The starting design is a 76-residue minibinder, modelled against a glutathione S-transferase from Vibrionaceae mainly through its helices 3 and 4.

Target: MKLYEAAPTPSSRRVGIFLKLIGSDVERVQLDLKGGDNLAEDFQKRNPSGTVPMLELDDGTCISESVAVCRYLDATVENDKALFGEGALEQAQVEMWHRVVELQGLLMAFQGFRNISGFYADRENCVSEWGEEAKSRAIAF

Starting binder: MKRLFPWIMLLFAMPVNKKDKKFLREVKKQLEESSEDYSIAVEAIDLVLEDSDDEESFFDDTPPQVLRNAFNRFTR

Folding the sequences together gives this model.
């Protein structure tokens, strides 16, 4: 299987560091996002969002979303970390805290950044008032 | 909570600046001094510190503040 990634992005780093924690060595394919590798028709057919990281299995099945990729790797690569939890309660608690931290913390921080800074203004509508509110929610987290 | 702190670190696996590295070293020390086994979280912090350089930084301090808040919320 192959991991398609762009090394400087946080979500690609997440999977990379996760692989080191579980002691796995998966082939990595670097994409040139500036050169538009993620916009190529063949990549978009496999991942319509055009996002990295994306895990391609030997049968051609593709998994996007970094935490979903980590979940699959944790379940299929032998390791002693059990990072997604052991048993129903611990697994639910891990899922609960992933969603709390990601939806209330990280999402709000990035919504603040993109709407205030205008970093993506050439491709999305930035709303500064929302950006300030989102930033306030992230800081208060 | 053995698995929460590694995931906090992994969810915030962004390039970190010197201020963030200092904070992470302080958290690592706290976890090492705990009577509970946080060895996986310590390993995750070490991997983030090892894999980072000073060339990249956040555009503002909001994501690092969320990271700090998450650790402080659950290390008390």
């Amino acid at each position: 299987m192959k991991l398609y990634e762009a090394a400087p992005t946080p979500s690609s780093r997440r999977v990379g560091i996760f692989l080191k924690l579980i002691g796995s060595d998966v082939e990595r394919v670097q994409l040139d996002l500036k050169g538009g590798d993620n916009l190529a028709e063949d990549f978009q057919k496999r991942n319509p969002s055009g996002t990295v990281p994306m895990l391609e299995l030997d049968d051609g099945t593709c998994i996007s979303e970094s935490v979903a990729v980590c979940r699959y790797l944790d379940a299929t690569v032998e390791n002693d970390k059990a990072l997604f939890g052991e048993g129903a309660l611990e697994q639910a608690q891990v899922e609960m805290w992933h969603r709390v931290v990601e939806l209330q913390g990280l999402l709000m921080a990035f919504q603040g950044f993109r709407n205030i800074s205008g970093f993506y203004a050439d491709r999305e509508n930035c709303v500064s008032e929302w950006g300030e509110e989102a930033k306030s929610r992230a800081i208060a987290f | 909570m053995k698995r929460l702190f590694p995931w906090i670190m992994l969810l915030f696996a962004m390039p970190v600046n010197k201020k963030d590295k200092k904070f992470l070293r302080e958290v690592k020390k706290q976890l090492e001094e705990s009577s509970e086994d946080y060895s996986i979280a310590v390993e995750a912090i070490d991997l983030v510190l090892e894999d980072s350089d000073d060339e990249e930084s956040f555009f503002d301090d909001t994501p690092p503040q969320v990271l700090r808040n998450a650790f402080n919320r659950f290390t008390r």

From binder helix 3, L47 rests on the target's I17, K20 and L21, while E43 forms a salt bridge with K81, and D51 with R13 and K20. Helix 4 lies along the target's W97, G105, A109 and F141, and A13 in helix 1 meets the target's R14.

Nothing here is measured in a lab: the structures are predicted, and each effect is judged from the computed interface. Swaps always name binder residues, and each candidate is compared with the reference, the best design so far.

Q: What does L11E+D60L do?

A: The modelled interaction gets weaker. Neither position had a steady partner. In helix 1, E11 now forms a salt bridge with the target's R14 but sits near the like-charged E102, which may offset it. The loop residue L60 only grazes the target's K135.

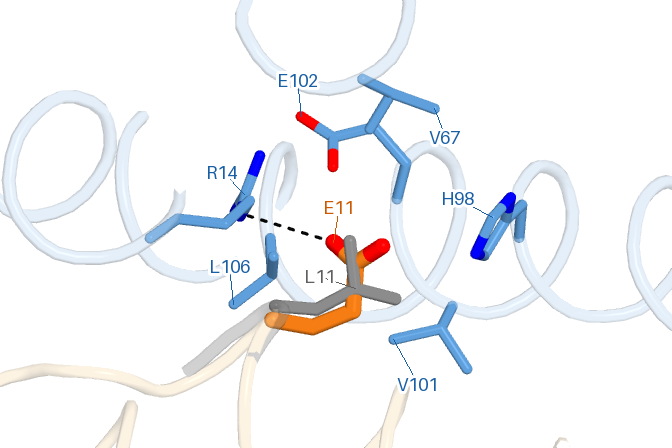
L11E near the target's R14 and E102, with the old side chain gray, the new one orange and target residues blue. Here and below, any dashes link polar atoms that lie close in one sampled model; the description keeps to bonds found in a majority of the models.

Q: How does P6R+E43L+D60S fare?

A: It brings a large predicted loss. E43L removes the charge that paired with the target's K81, while P6 in helix 1 and D60 had no steady contacts. The model cannot place this binder with confidence, so there are no new contacts to interpret.

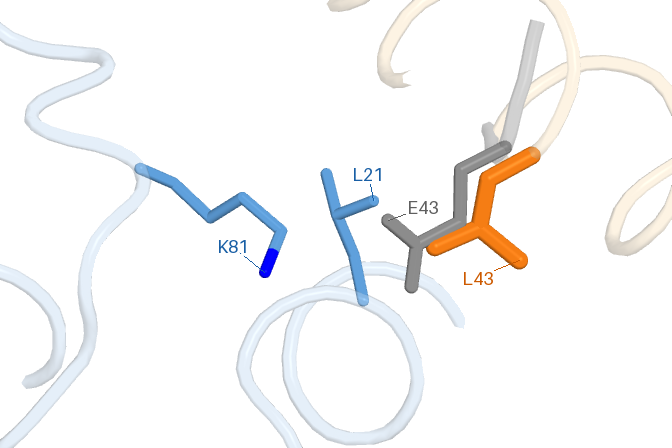
E43L with the target's L21 and K81.

Q: What about W7T+P15Y+V48W?

A: The modelled interface deteriorates. T7 in helix 1 hydrogen-bonds to the backbone of the target's L83, Y15 in a loop reaches L106, and W48 in helix 3 leans on I17. The old residues made little contact, so these additions leave the loss unexplained, though binder A13 does leave the target's R14.

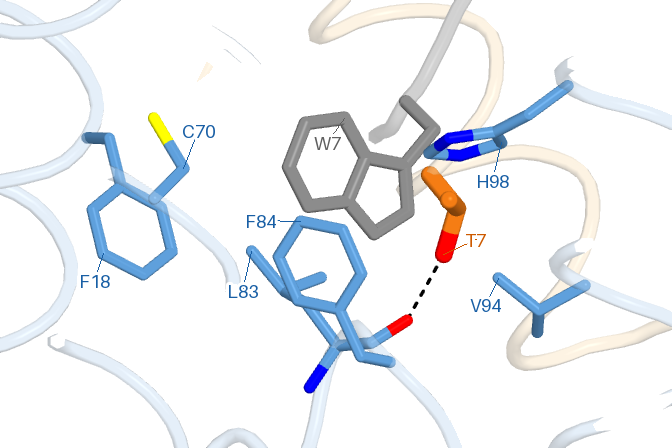
W7T with the target's L83, F84 and V94.

Q: What follows from P63Y+R73L?

A: A predicted gain, and this becomes the reference. Both swaps are in helix 4. Tyrosine keeps proline's contact with the target's A109 and adds F110. Where arginine only brushed the target's F141, leucine lies against W97. Both plausibly suit these nonpolar surfaces, though their shares cannot be separated. In helix 1, binder M9 also gains the target's F84.

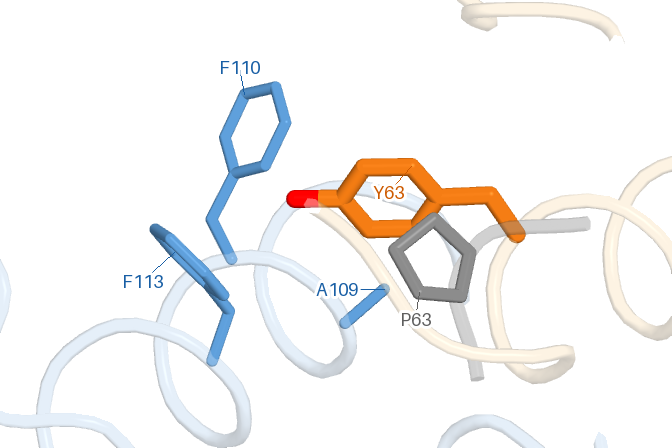
P63Y with the target's A109, F110 and F113.

Q: What happens with M9E+A13W+I40D?

A: The modelled interaction gets much weaker. M9 nestled among the target's R14, F18, C70, F84 and H98. Glutamate abandons most of that largely nonpolar pocket and approaches the like-charged E102, a likely cost. W13 adds the target's F110 and D40 in helix 3 forms a salt bridge with K81, without rescuing the candidate.

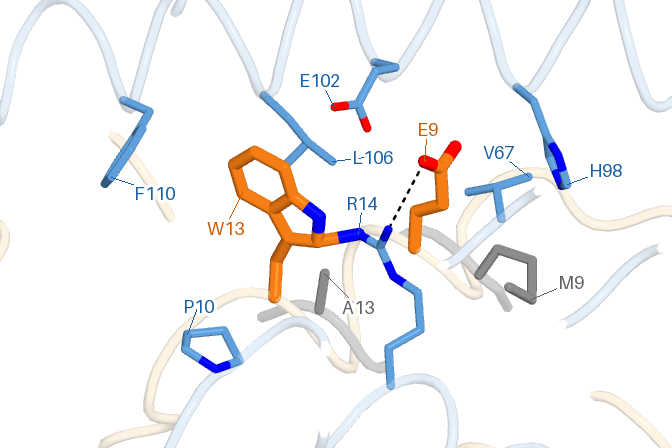
M9E and A13W with the target's R14, E102 and F110.

Q: And F5V+L10Y+A13D?

A: This helix 1 set is predicted to be damaging. V5 keeps the target's L83 and adds V94, Y10 retains V101 and L106 while hydrogen-bonding to H98 and E102, and D13 pairs with R14. Binder M9 and V48 lose packing on the target's R14 and I17, so the new bonds may disturb the existing fit.

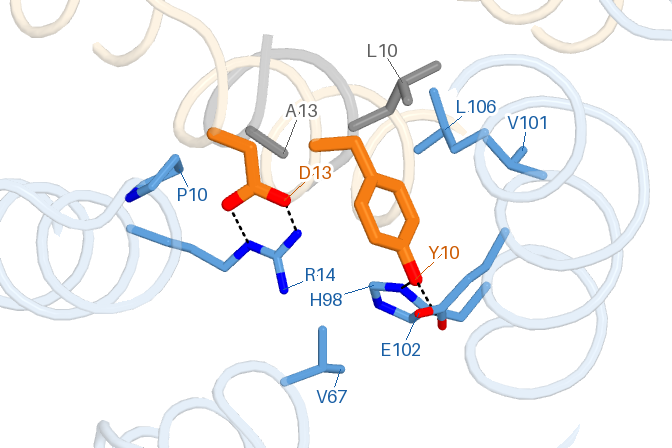
L10Y and A13D with the target's R14, H98 and E102.

Q: What is the effect of L11M+E43R?

A: It is predicted to be tolerated, and the reference stays. Like leucine, M11 hardly reaches the target's R13. R43 gives up the salt bridge to the target's K81, but keeps L21 and hydrogen-bonds to the K20 backbone. That bridge therefore seems replaceable.

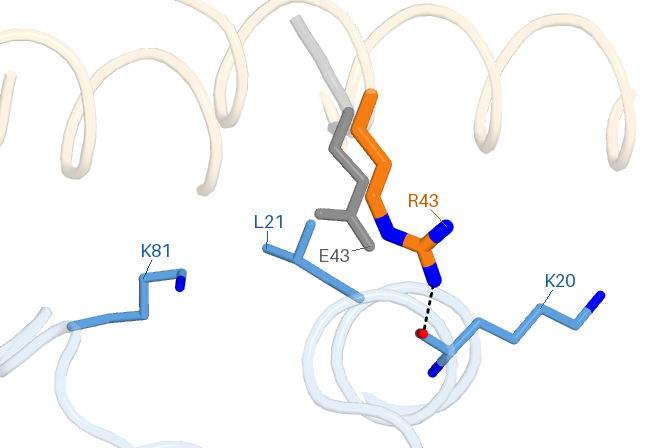
E43R with the target's K20, L21 and K81.

Q: How does L10V+F12Y compare?

A: The modelled interface deteriorates. The shorter V10 loses the target's V101 and L106. F12 lay against the target's R14, I17, F18 and L21, whereas Y12 moves over to V101, E102 and L106, hydrogen-bonding to E102. Helix 1 appears to reseat, leaving a hydrophobic patch that suited it.

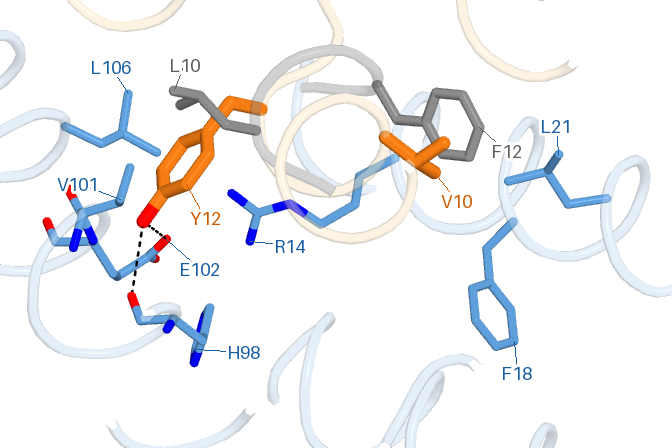
F12Y and L10V, with the old binder laid onto the new pose, near the target's F18, L21, E102 and L106.

Q: What does V16E+V48Y do?

A: It gives a predicted loss. Loop position 16 remains at the fringe of the target's R13. Y48 keeps valine's contact with I17 and adds R13, while binder M9 loses the target's F84. As with tryptophan earlier, a large ring at 48 may be too bulky.

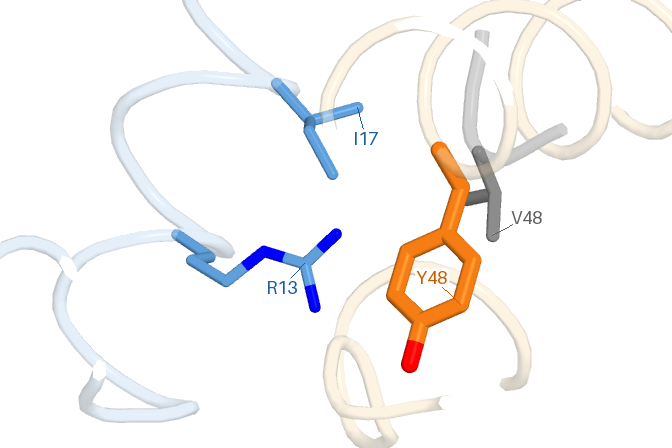
V48Y with the target's R13 and I17.

Q: What about P6M+E43F?

A: The modelled interaction gets weaker. M6 keeps proline's partners, the target's W97 and H98, and adds V94. F43 still covers L21 but cannot pair with K81. An oily side chain may be poorly suited beside the target's lysines, although neither swap is isolated.

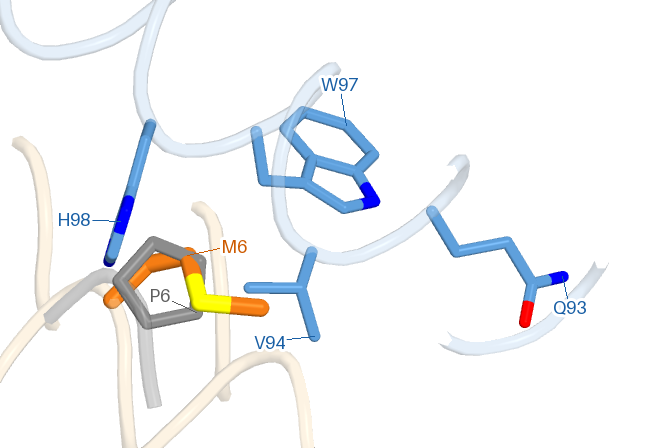
P6M with the target's V94, W97 and H98.

Q: How does M9E+I40Y+N69G fare?

A: It is predicted to be severely damaging. E9 trades methionine's pocket for a hydrogen bond to the target's H98. In helix 4, G69 loses asparagine's hydrogen bonds to the target's I139 and F141 backbone. Y40 keeps K81 and adds L83. This second large loss with M9E suggests that the pocket needs a nonpolar occupant.

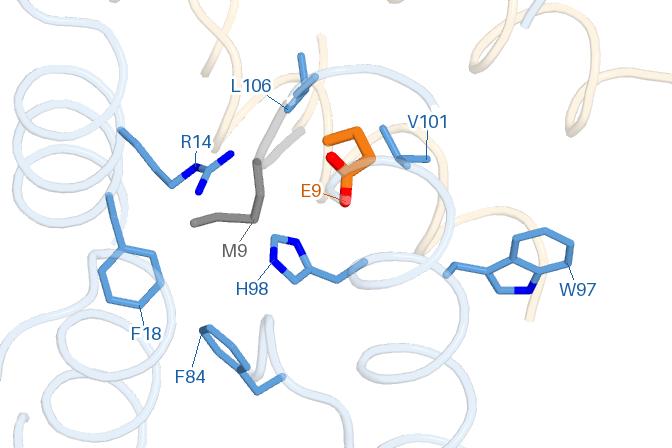
M9E with the target's F18, F84 and H98.

Q: What happens with F12L+M14T+E43D?

A: The modelled interface holds about level, and the reference is kept. L12 still covers the target's R14, I17 and F18, though not L21. Both L12 and the loop residue T14 retain backbone hydrogen bonds to the target's R13, which need no particular side chain. The shorter D43 loses K81 and scarcely reaches L21.

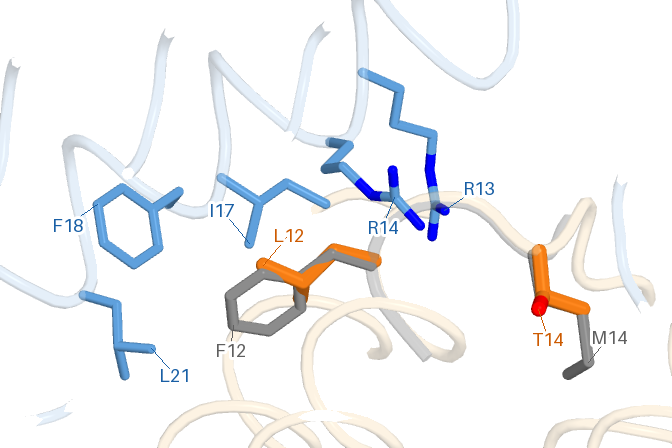
F12L and M14T with the target's R13, R14, I17 and F18.

Q: And Y63F+N69D?

A: The result is a predicted loss. F63 no longer holds the target's A109 and F110, and D69 loses the bonds to I139 and F141. Aspartate lacks asparagine's hydrogen-bond donor, which could explain the latter. The contacts do not show why removing tyrosine's hydroxyl would matter.

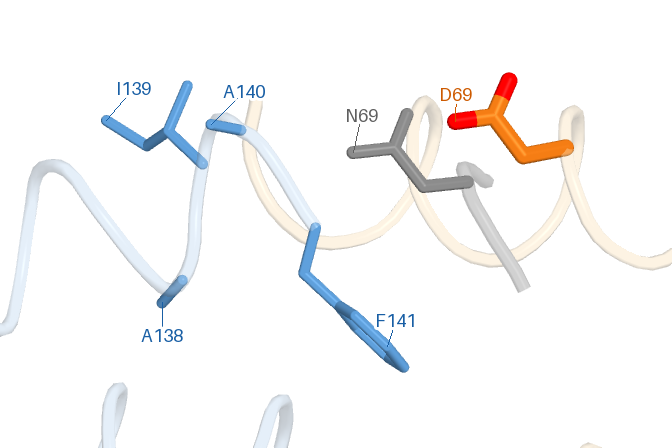
N69D with the target's I139 and F141.

Q: What follows from E43L+F59Y+F74K?

A: The modelled interface deteriorates. L43 keeps the target's L21 but not K81. In the loop, Y59 stays on the target's F113 and adds hydrogen bonds to the G112 and F113 backbone. In helix 4, K74 largely gives up phenylalanine's hold on the target's W97 and V101, a surface that probably prefers an uncharged partner.

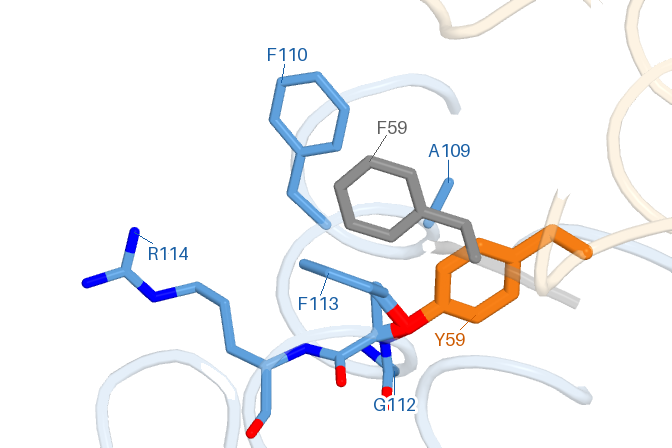
F59Y, with the old binder laid onto the new pose, beside the target's G112 and F113.

Q: What does R3K+F5A+N17D do?

A: It is predicted to be advantageous and becomes the reference. Loop positions 3 and 17 have no steady partner before or after, and A5 touches the target's L83 as phenylalanine did. The contacts do not explain the gain.

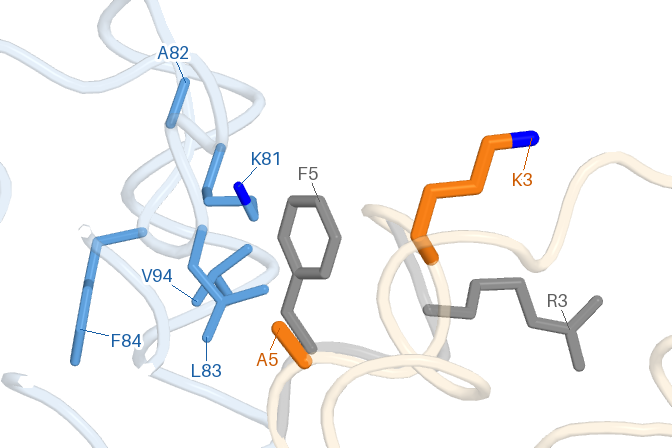
F5A and R3K with the target's A82, L83 and F84.

Q: What is the effect of P6A+F58E?

A: The modelled interaction gets weaker. A6 still meets the target's W97 and H98, but the loop residue E58 barely reaches F113, where phenylalanine had packed. Binder M9, N69 and L73 also lose packing. Replacing an aromatic pairing with a charge is a plausible cause, though P6A may contribute.

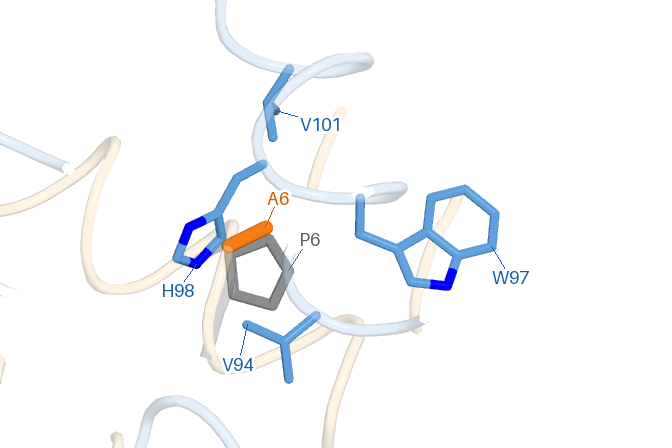
P6A with the target's W97 and H98.

The best design overall carries R3K+F5A+N17D+P63Y+R73L. Its interface is confidently predicted, with a modelled interaction stronger than at the start.

Final binder: MKKLAPWIMLLFAMPVDKKDKKFLREVKKQLEESSEDYSIAVEAIDLVLEDSDDEESFFDDTYPQVLRNAFNLFTR

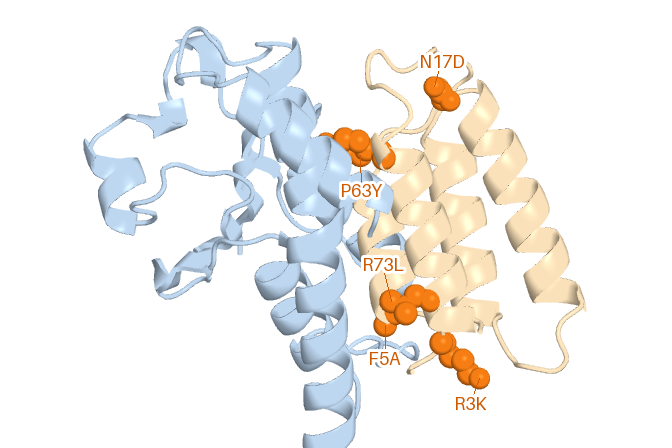
The final complex, with the target pale blue, the binder pale orange and side chains that differ from the start as orange spheres.

Since swaps always come in groups, preferences at single positions are inferences. The predictions favor nonpolar side chains on the target's hydrophobic patches: binder M9 in the pocket by F84 and H98, L10 on V101 and L106, phenylalanine or leucine at 12 on I17 and F18, and L47 and a compact V48 by I17. They also favor binder P6, L73 and F74 around the target's W97, F58 and F59 on F113, and Y63 on A109 and F110.

Among polar contacts, the favored design keeps binder N69 bonded to the target's I139 and F141 backbone, and D51 paired with R13 and K20. Binder position 43 accepts either charge, while nonpolar residues there appear only in predicted losses. The predictions argue most strongly against glutamate at 9, and also against charges at 58 or 74, large rings at 48, and new polar bonds that displace hydrophobic packing.